Substitutions in a minibinder against the ribonuclease P protein

The target was the protein component of ribonuclease P from Flavobacteriales, and the binder was a three-helix minibinder of 66 residues. Every structure here was modelled, so every effect on binding is a prediction and not a measurement.

Target sequence: MDRTYNKHEKLKSQKLIEKLFTEGKSVSAYPLRLVFMETTFDDNVPIKTGVSASKRHFKKAVDRNRIKRLMREAYRLNKTIYFNNITTSYALMILYIGNSKPTYQQTEQSMNKLFKKFTNATSKETNNEKTT

Starting design: QSVEEVAQGFLDYVDELDDKGSDESPPEIMREFVARLRKDGKFSDEEIEEIAKQGRKAFIEEYFNQ

Folding the sequences together gives this model.
């Protein structure tokens, strides 16, 4: 997995996104929340990720788009450290849940905490699975 | 208080948990919200099901029309 964030890595399926919010698991590193679910993709991409910001907290689209760009950049530059050991496929949504505009440094710091919590959650689940 | 108004209250409940740094997933938060509604006793099972449906829809729309 490299440092790109191509269109094939973006989560765009409305049905998957709806399923994610009805059946998914979550970890939080304020002001970010990650909702995730194990799934399969037809194109063999191991992880597809979407980012979003709250419309209630940020009424202006320009502010939401800036926050999403900061999140995409932090995601793209930091994901490879954490995703190399994943053995199954995941759908991810990363939500900006804070009330104030972040800096890139704040976004990146929280993104790394979020990824650490994600790998712990998926590694513990894998380690607990014992074949019979 | 209408079903729609109570369903929008789900987003306020999510904000409360987000502010506390909760790791609970949206379905876990919804189950707790529904449990509070059942304990309150003001809504039928059919009304609670509709509140849950509308709350999930509001949560998804909160983040997806960008």
């Amino acid at each position: 997995m490299d440092r790109t964030y191509n269109k094939h890595e973006k989560l765009k399926s409305q049905k998957l996104i709806e399923k994610l919010f009805t059946e998914g698991k979550s970890v939080s590193a304020y002001p970010l929340r990650l909702v995730f679910m194990e799934t399969t993709f037809d194109d063999n991409v191991p992880i597809k990720t979407g980012v979003s910001a709250s419309k209630r907290h940020f009424k202006k689209a320009v502010d939401r788009n800036r926050i999403k760009r900061l999140m995409r950049e932090a995601y793209r530059l930091n994901k490879t450290i954490y995703f190399n050991n994943i053995t199954t496929s995941y759908a991810l949504m990363i939500l900006y849940i804070g009330n104030s505009k972040p800096t890139y440094q704040q976004t990146e710091q929280s993104m790394n905490k979020l990824f650490k919590k994600f790998t712990n959650a998926t590694s513990k689940e894998t380690n607990n699975e014992k074949t019979t | 208080q209408s079903v729609e108004e109570v369903a929008q209250g789900f987003l306020d409940y999510v904000d409360e948990l987000d502010d506390k740094g909760s790791d609970e997933s949206p379905p876990e938060i919804m189950r707790e919200f529904v449990a509070r509604l059942r304990k309150d006793g003001k809504f039928s099972d059919e009304e609670i099901e509709e509140i849950a449906k509308q709350g999930r829809k509001a949560f998804i729309e909160e983040y997806f029309n960008q």

The binder's first helix met a basic surface. Its L11 lay against target R56, D12 and D15 formed salt bridges with that arginine, and D18 paired with target R33. The following loop ran along a target strand, and binder P26 and P27 opened the second helix beside target F21 and T22. From the third helix, F59, I60 and F64 rested on the target helix bearing I17 and F21, while E62, Y63 and the terminal Q66 engaged the target stretch from S52 to R56. Each new design was made from the best so far, the incumbent, and compared with it.

1. E61→N was level with the starting design by the score. Both residues hydrogen-bonded to target K55 through the backbone, which probably explains why the side-chain charge mattered little. The starting design remained the incumbent.

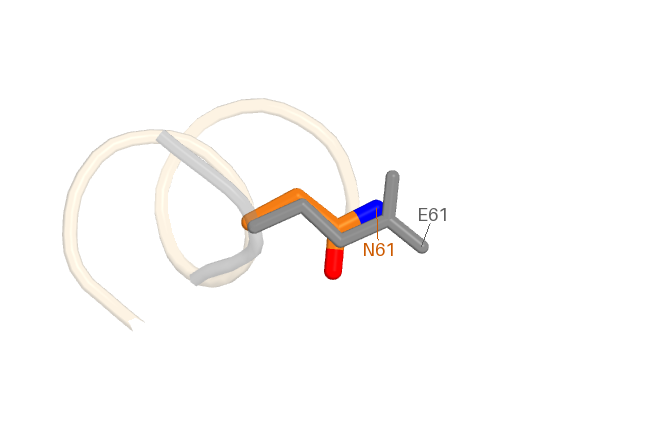
E61→N is shown with the old side chain gray and the new one orange; target residues, blue in other close-ups, are too distant to appear. In every panel, a dashed line is a polar contact in that particular model; the description keeps to bonds found in a majority of the models.

2. R56→A/Y63→V was far inferior by the score. Binder R56 had only grazed target T22, whereas Y63 had lain against target S52, A53, S54 and L95. Valine kept the backbone hydrogen bond to S52 but packed against L95 alone, and hydrogen bonds to target K55 and A53 were lost nearby. Removing the broad aromatic ring was a plausible cause, although the two substitutions were not separated.

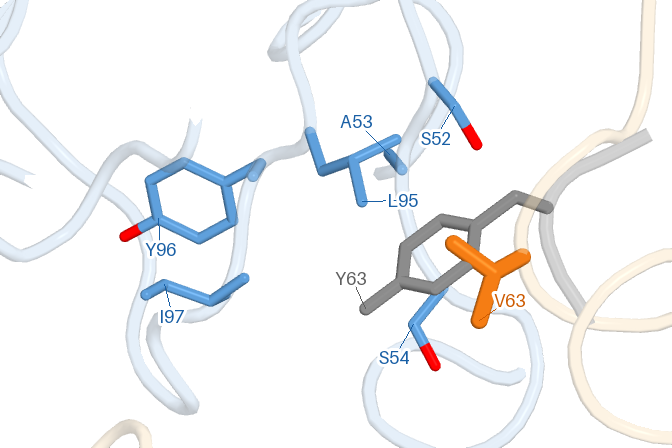
Y63→V is shown with target S52, A53, S54, L95, Y96 and I97.

3. By the score, G21→K/E61→T was inferior to the incumbent. The lysine reached target Y30 from the binder's loop, and threonine preserved the backbone bond to target K55. The contacts did not explain the decline. A loop can miss the flexibility of glycine, and threonine suits helices poorly, so either might have contributed.

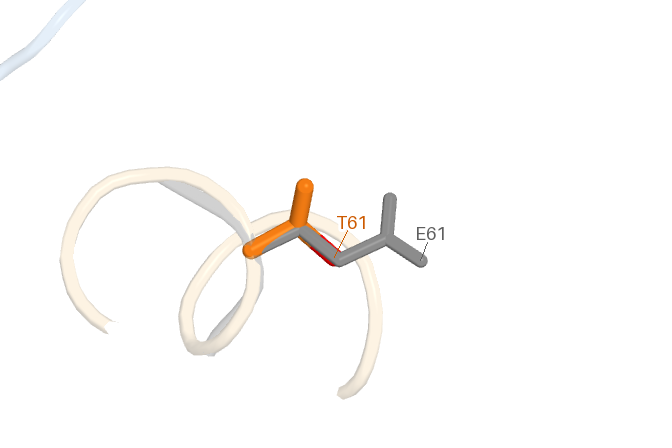
E61→T is shown with no target residue near enough to draw.

4. E61→R/Q66→R also proved inferior. Position 61 again kept its backbone bond. Binder Q66 had hydrogen-bonded to target A53 and R64 and touched target K68, but arginine there found no lasting partner. Those losses, or the added positive charge near a basic surface, may have been responsible.

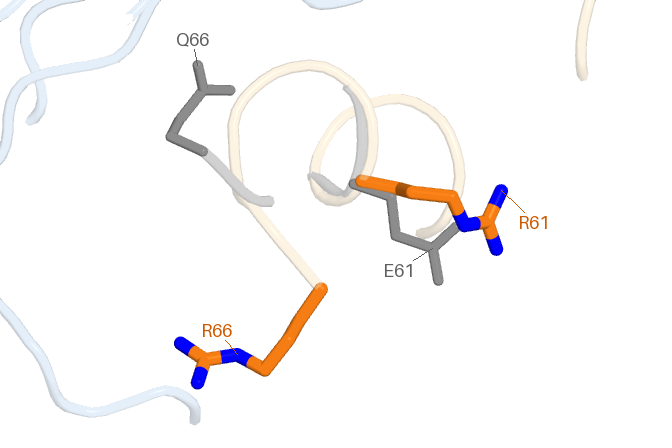
Q66→R and E61→R are shown with the old binder laid onto the new pose and no target residue within range.

5. D15→P gave a design far inferior by the score. The aspartate had formed a salt bridge with target R56 and a hydrogen bond with target H57; with proline, the binder could not be placed reliably. Proline lacks both the carboxylate and the amide hydrogen that a helix needs, so it may have disturbed the first helix as well as those contacts.

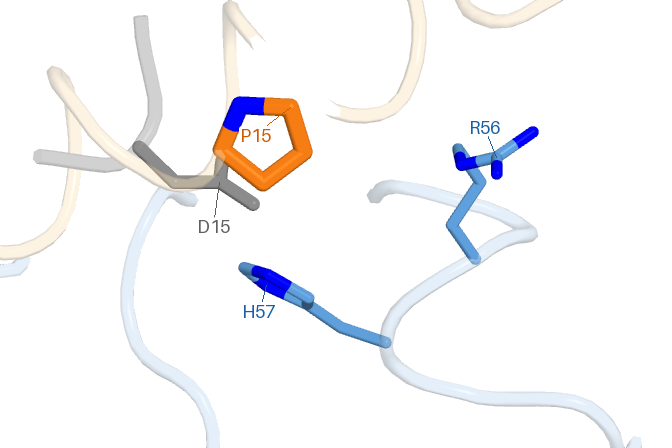
D15→P is shown beside target R56 and H57.

6. P27→A was superior by the score and became the incumbent. Alanine stayed against target T22 and gave up the contact with target E23. The preceding binder loop gained hydrogen bonds to target S28, while binder Y63 packed less widely. Removing the rigid ring may have let the start of the second helix settle more comfortably. The S28 bonds were an incomplete explanation, having also appeared in inferior designs.

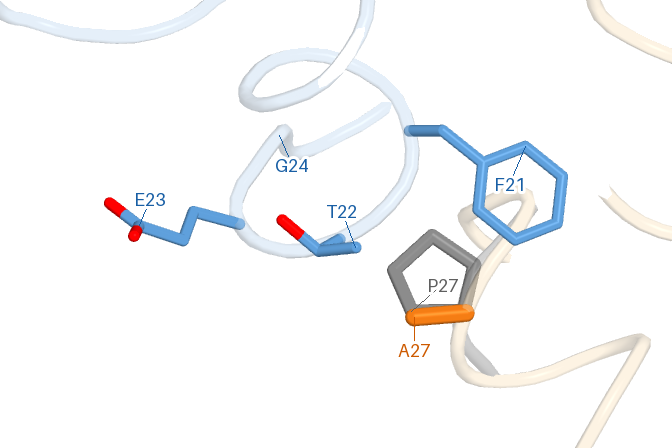
P27→A is shown with target F21, T22, E23 and G24.

7. D15→E/A27→P was inferior to the new incumbent. Glutamate kept both polar links to target R56 and H57 and added packing against the histidine. Proline regained target E23, while binder M30 lost target F21 and binder F64 lost target L95. Because it undid the preceding gain, the proline was the likelier cause.

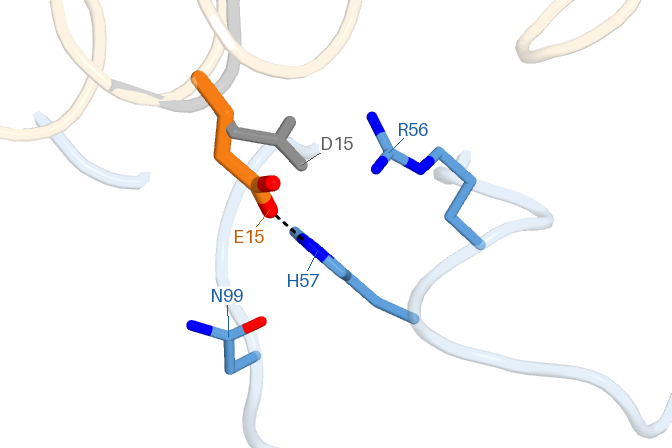
D15→E is shown with target R56, H57 and N99.

8. P26→Q/Q66→R was inferior by a wide margin. Binder P26 had nestled against target F21 and V35, but glutamine merely brushed F21, and binder F10 and M30 lost that ring too. At position 66, arginine surrendered the contacts with target S52 and A53 and scarcely reached target K55. Two parts of the interface suffered together, so their shares could not be assigned.

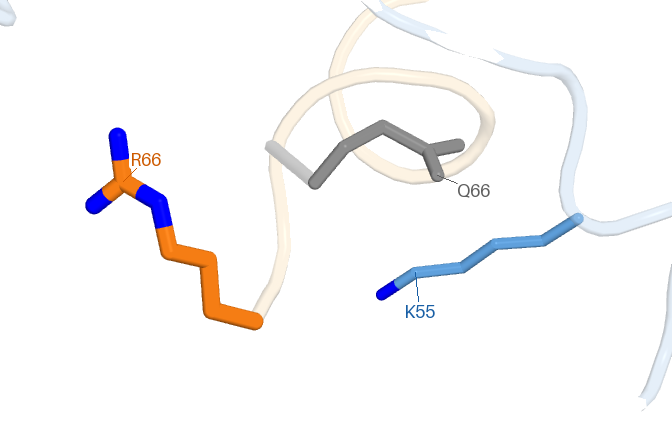
Q66→R is shown near target K55, with the old binder laid onto the new pose.

9. With L11→D/D23→H, the design was far inferior by the score. Binder L11 had leaned on target R56, and D23 had touched target V27, hydrogen-bonded to S28 and paired with K117. No dependable arrangement of the complex emerged afterwards. The loss of a nonpolar contact, a salt bridge or both could have accounted for this.

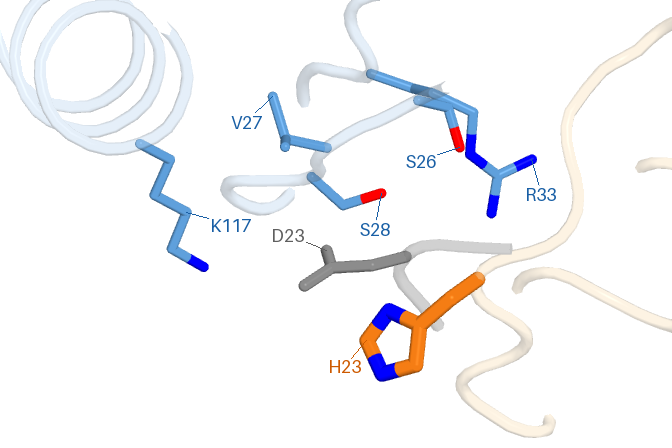
D23→H is shown with target S26, V27, S28, R33 and K117.

10. L11→E alone was far inferior as well. Glutamate still lay against target R56 and even formed a salt bridge with it, as did binder E62. However, binder D12 lost its own bridge to that arginine, D15 lost its bond to target H57, and F10 left target F21. The site apparently had enough acids already, and leucine probably served better by offering nonpolar surface to the arginine's long side chain.

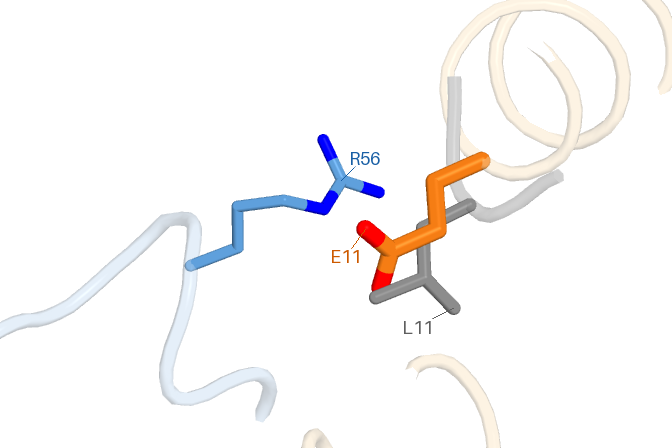
L11→E is shown against target R56.

11. D23→W/F64→D was greatly inferior to the incumbent. Binder F64 had occupied a hydrophobic patch formed by target I17, L20, F21, V35, M93 and L95, where burying a carboxylate would be costly. Tryptophan at position 23 meanwhile removed the charge that had paired with target K117. The modelled placement became uncertain, and either substitution could have caused that.

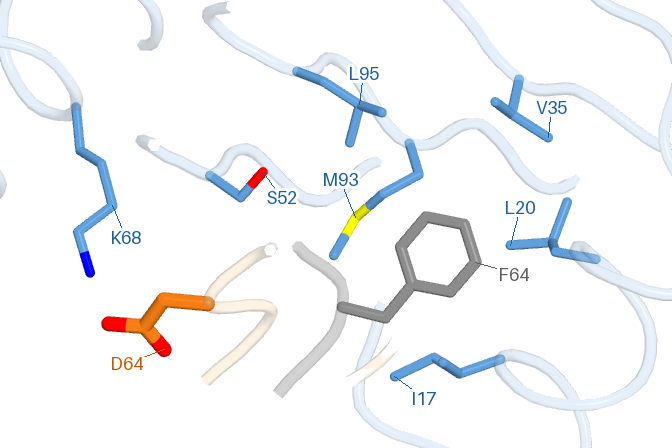
F64→D is shown among target I17, L20, V35, M93 and L95, with the variant laid onto the earlier design's pose.

12. E24→D/I60→F left the score essentially unchanged and was not kept. Aspartate preserved the backbone bond to target R33. Phenylalanine extended the contacts of position 60 from target E18 and F21 to Q14 and I17, but binder F10, P26 and M30 all lost touch with F21. The gains and losses may have cancelled.

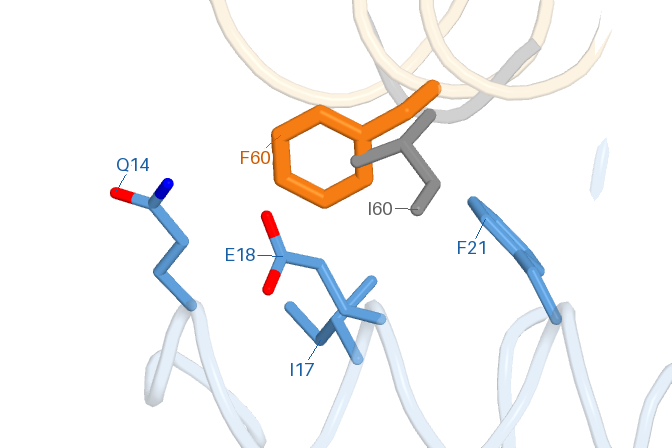
I60→F is shown with target Q14, I17, E18 and F21.

13. D19→R/K57→R was superior by the score, and both substitutions passed into the incumbent. Position 19 only skimmed target Y30 before and after, and position 57 had no persistent target partner in either form. The binder's loop actually lost the hydrogen bonds to target S28 gained in design 6. Direct contacts therefore did not account for the improvement.

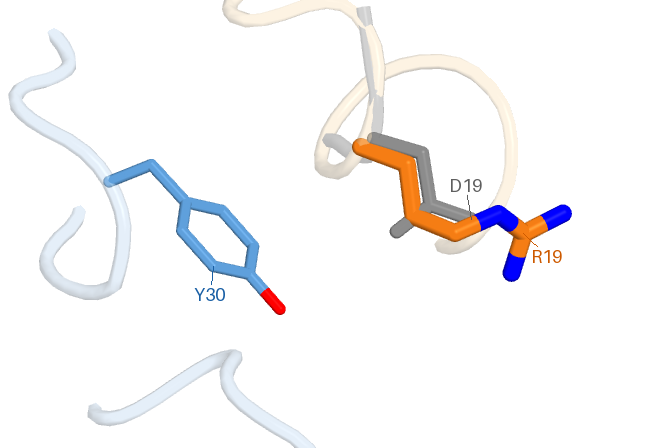
D19→R is shown near target Y30.

14. L17→E/A27→G was comparable to the incumbent, which was retained. The glutamate came just within reach of target R33. Glycine exchanged packing against target T22 for a main-chain hydrogen bond with target F21, and binder R56 gained a salt bridge to target E18. These polar links brought no net benefit, perhaps because glycine also tends to loosen a helix.

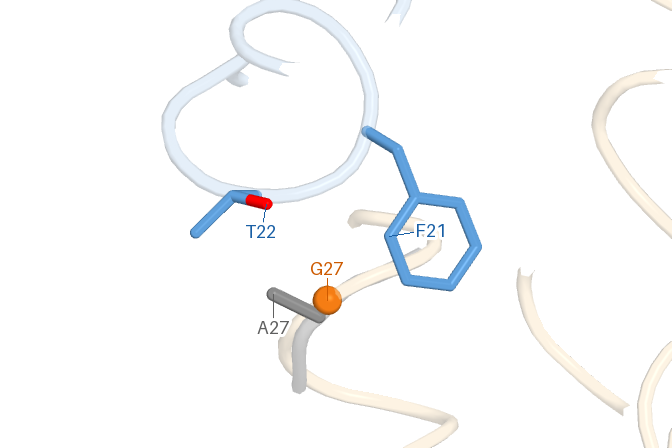
A27→G is shown with target F21 and T22.

15. D15→E, this time alone, made no appreciable difference to the score and was set aside. The longer acid held the same links to target R56 and H57, with extra packing against the latter. Charge seemed to matter more than length here, which supported attributing the decline in design 7 to its proline.

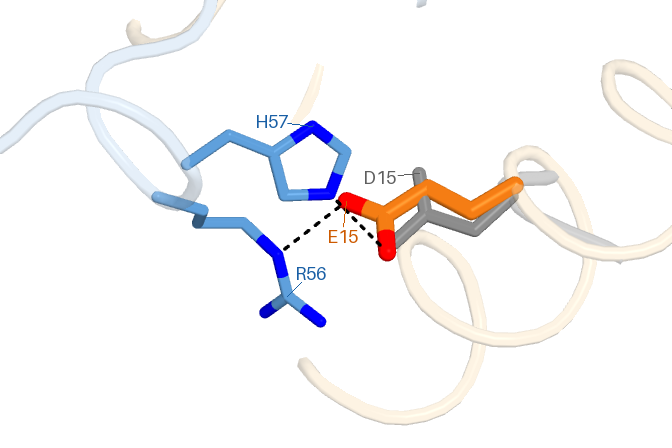
D15→E is shown beside target R56 and H57.

16. I29→M/Y63→W yielded a design superior by the score, and it replaced the incumbent. Tryptophan retained the backbone bond to target S52 and the packing against S54 and L95, then extended onto target Y96 and I97. Binder Q66 also gained a hydrogen bond to S52. Position 29 went from a glancing contact with target R33 to none that lasted. The larger ring was the more evident explanation, but an effect of methionine within the binder could not be excluded.

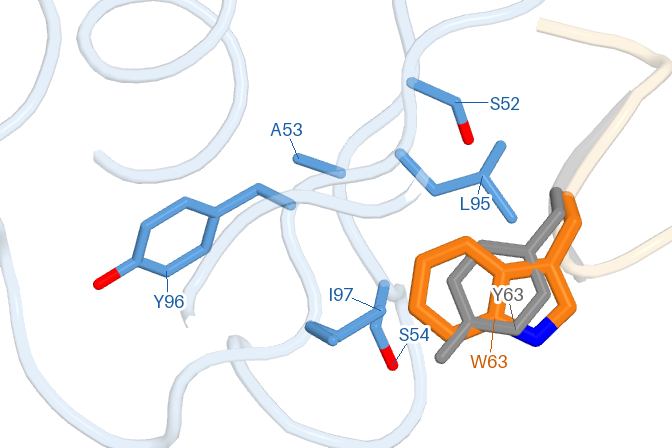
Y63→W is shown with target S52, A53, S54, L95, Y96 and I97.

17. R19→Y/A27→D was on a par with the incumbent and was not carried forward. Tyrosine, like arginine, hardly met target Y30. Aspartate stayed against target T22 and added the main-chain bond to target F21 seen earlier with glycine. Both positions appeared to tolerate quite different side chains.

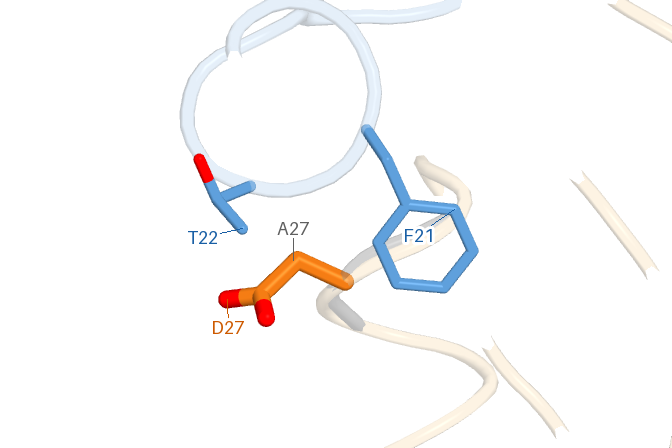
A27→D is shown with target F21 and T22.

18. D15→E, repeated on the tryptophan-bearing incumbent, was again neutral by the score. Glutamate reproduced its contacts with target R56 and H57. Elsewhere, binder W63 gained a contact with target A53 and Q66 lost its hydrogen bond to target S52. Aspartate stayed in place.

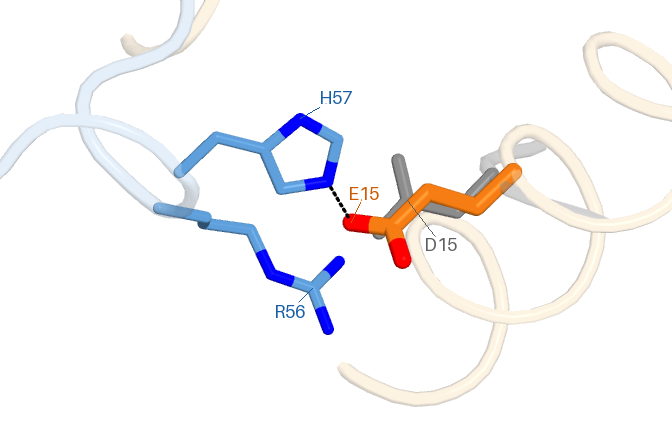
D15→E is shown with target R56 and H57.

19. F10→L was far inferior by the score. The phenylalanine had rested against target F21, whereas leucine made no sustained contact with the target. Binder M30 and R56 also lost F21, and new contacts at binder E62 and W63 did not compensate. The aromatic ring probably helped organize the cluster of side chains around target F21.

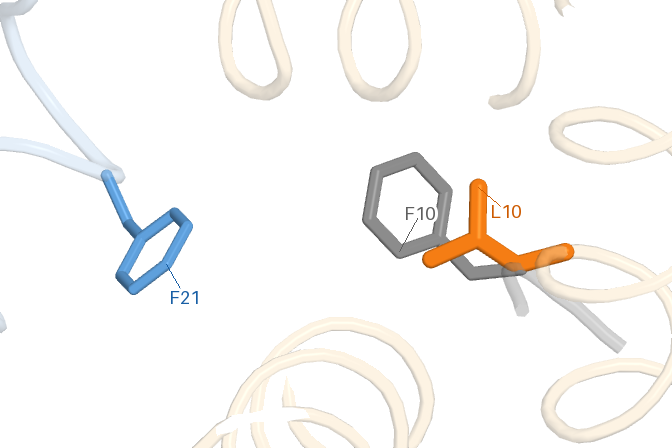
F10→L is shown near target F21.

Design 16 was the best overall. It carried D19→R/P27→A/I29→M/K57→R/Y63→W, was far superior to the starting design by the score, and had a confidently predicted interface.

Final design: QSVEEVAQGFLDYVDELDRKGSDESPAEMMREFVARLRKDGKFSDEEIEEIAKQGRRAFIEEWFNQ

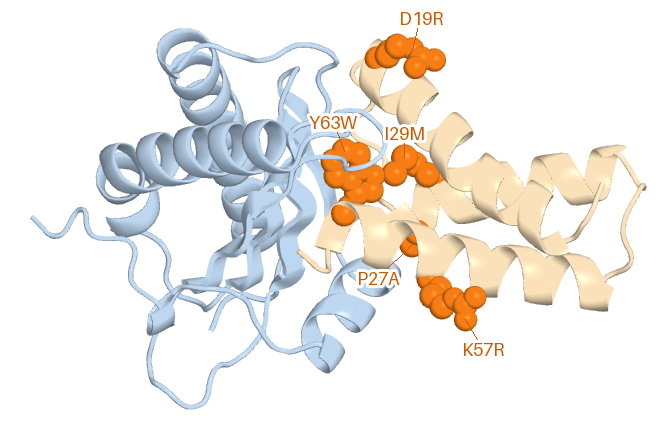
The final complex is shown with the target pale blue, the binder pale orange and the side chains that differ from the start as orange spheres.

The predictions favored a binder that surrounded target F21 with nonpolar side chains, supplied by F10, P26, M30, F59, I60 and F64, the last spreading across the adjoining hydrophobic patch. The clearest evidence was at position 10, where even leucine could not replace phenylalanine. They also favored a large aromatic residue at binder position 63, over target L95 to I97, although tryptophan was tested only alongside another substitution.

Around these contacts, the favored designs met the target's basic residues with acids: binder D12 and either acid at position 15 for target R56, D18 for target R33, and D23 for target K117. They kept leucine at binder position 11 and used E62 and Q66 to hydrogen-bond with the target stretch from S52 to R56. Alanine was preferred to proline at binder position 27. The predictions argued against proline at 15 and an acid at 11 and, less directly because the substitutions were paired, against glutamine at 26, valine at 63, an acid at 64, arginine at 66 and a bulky ring in place of D23.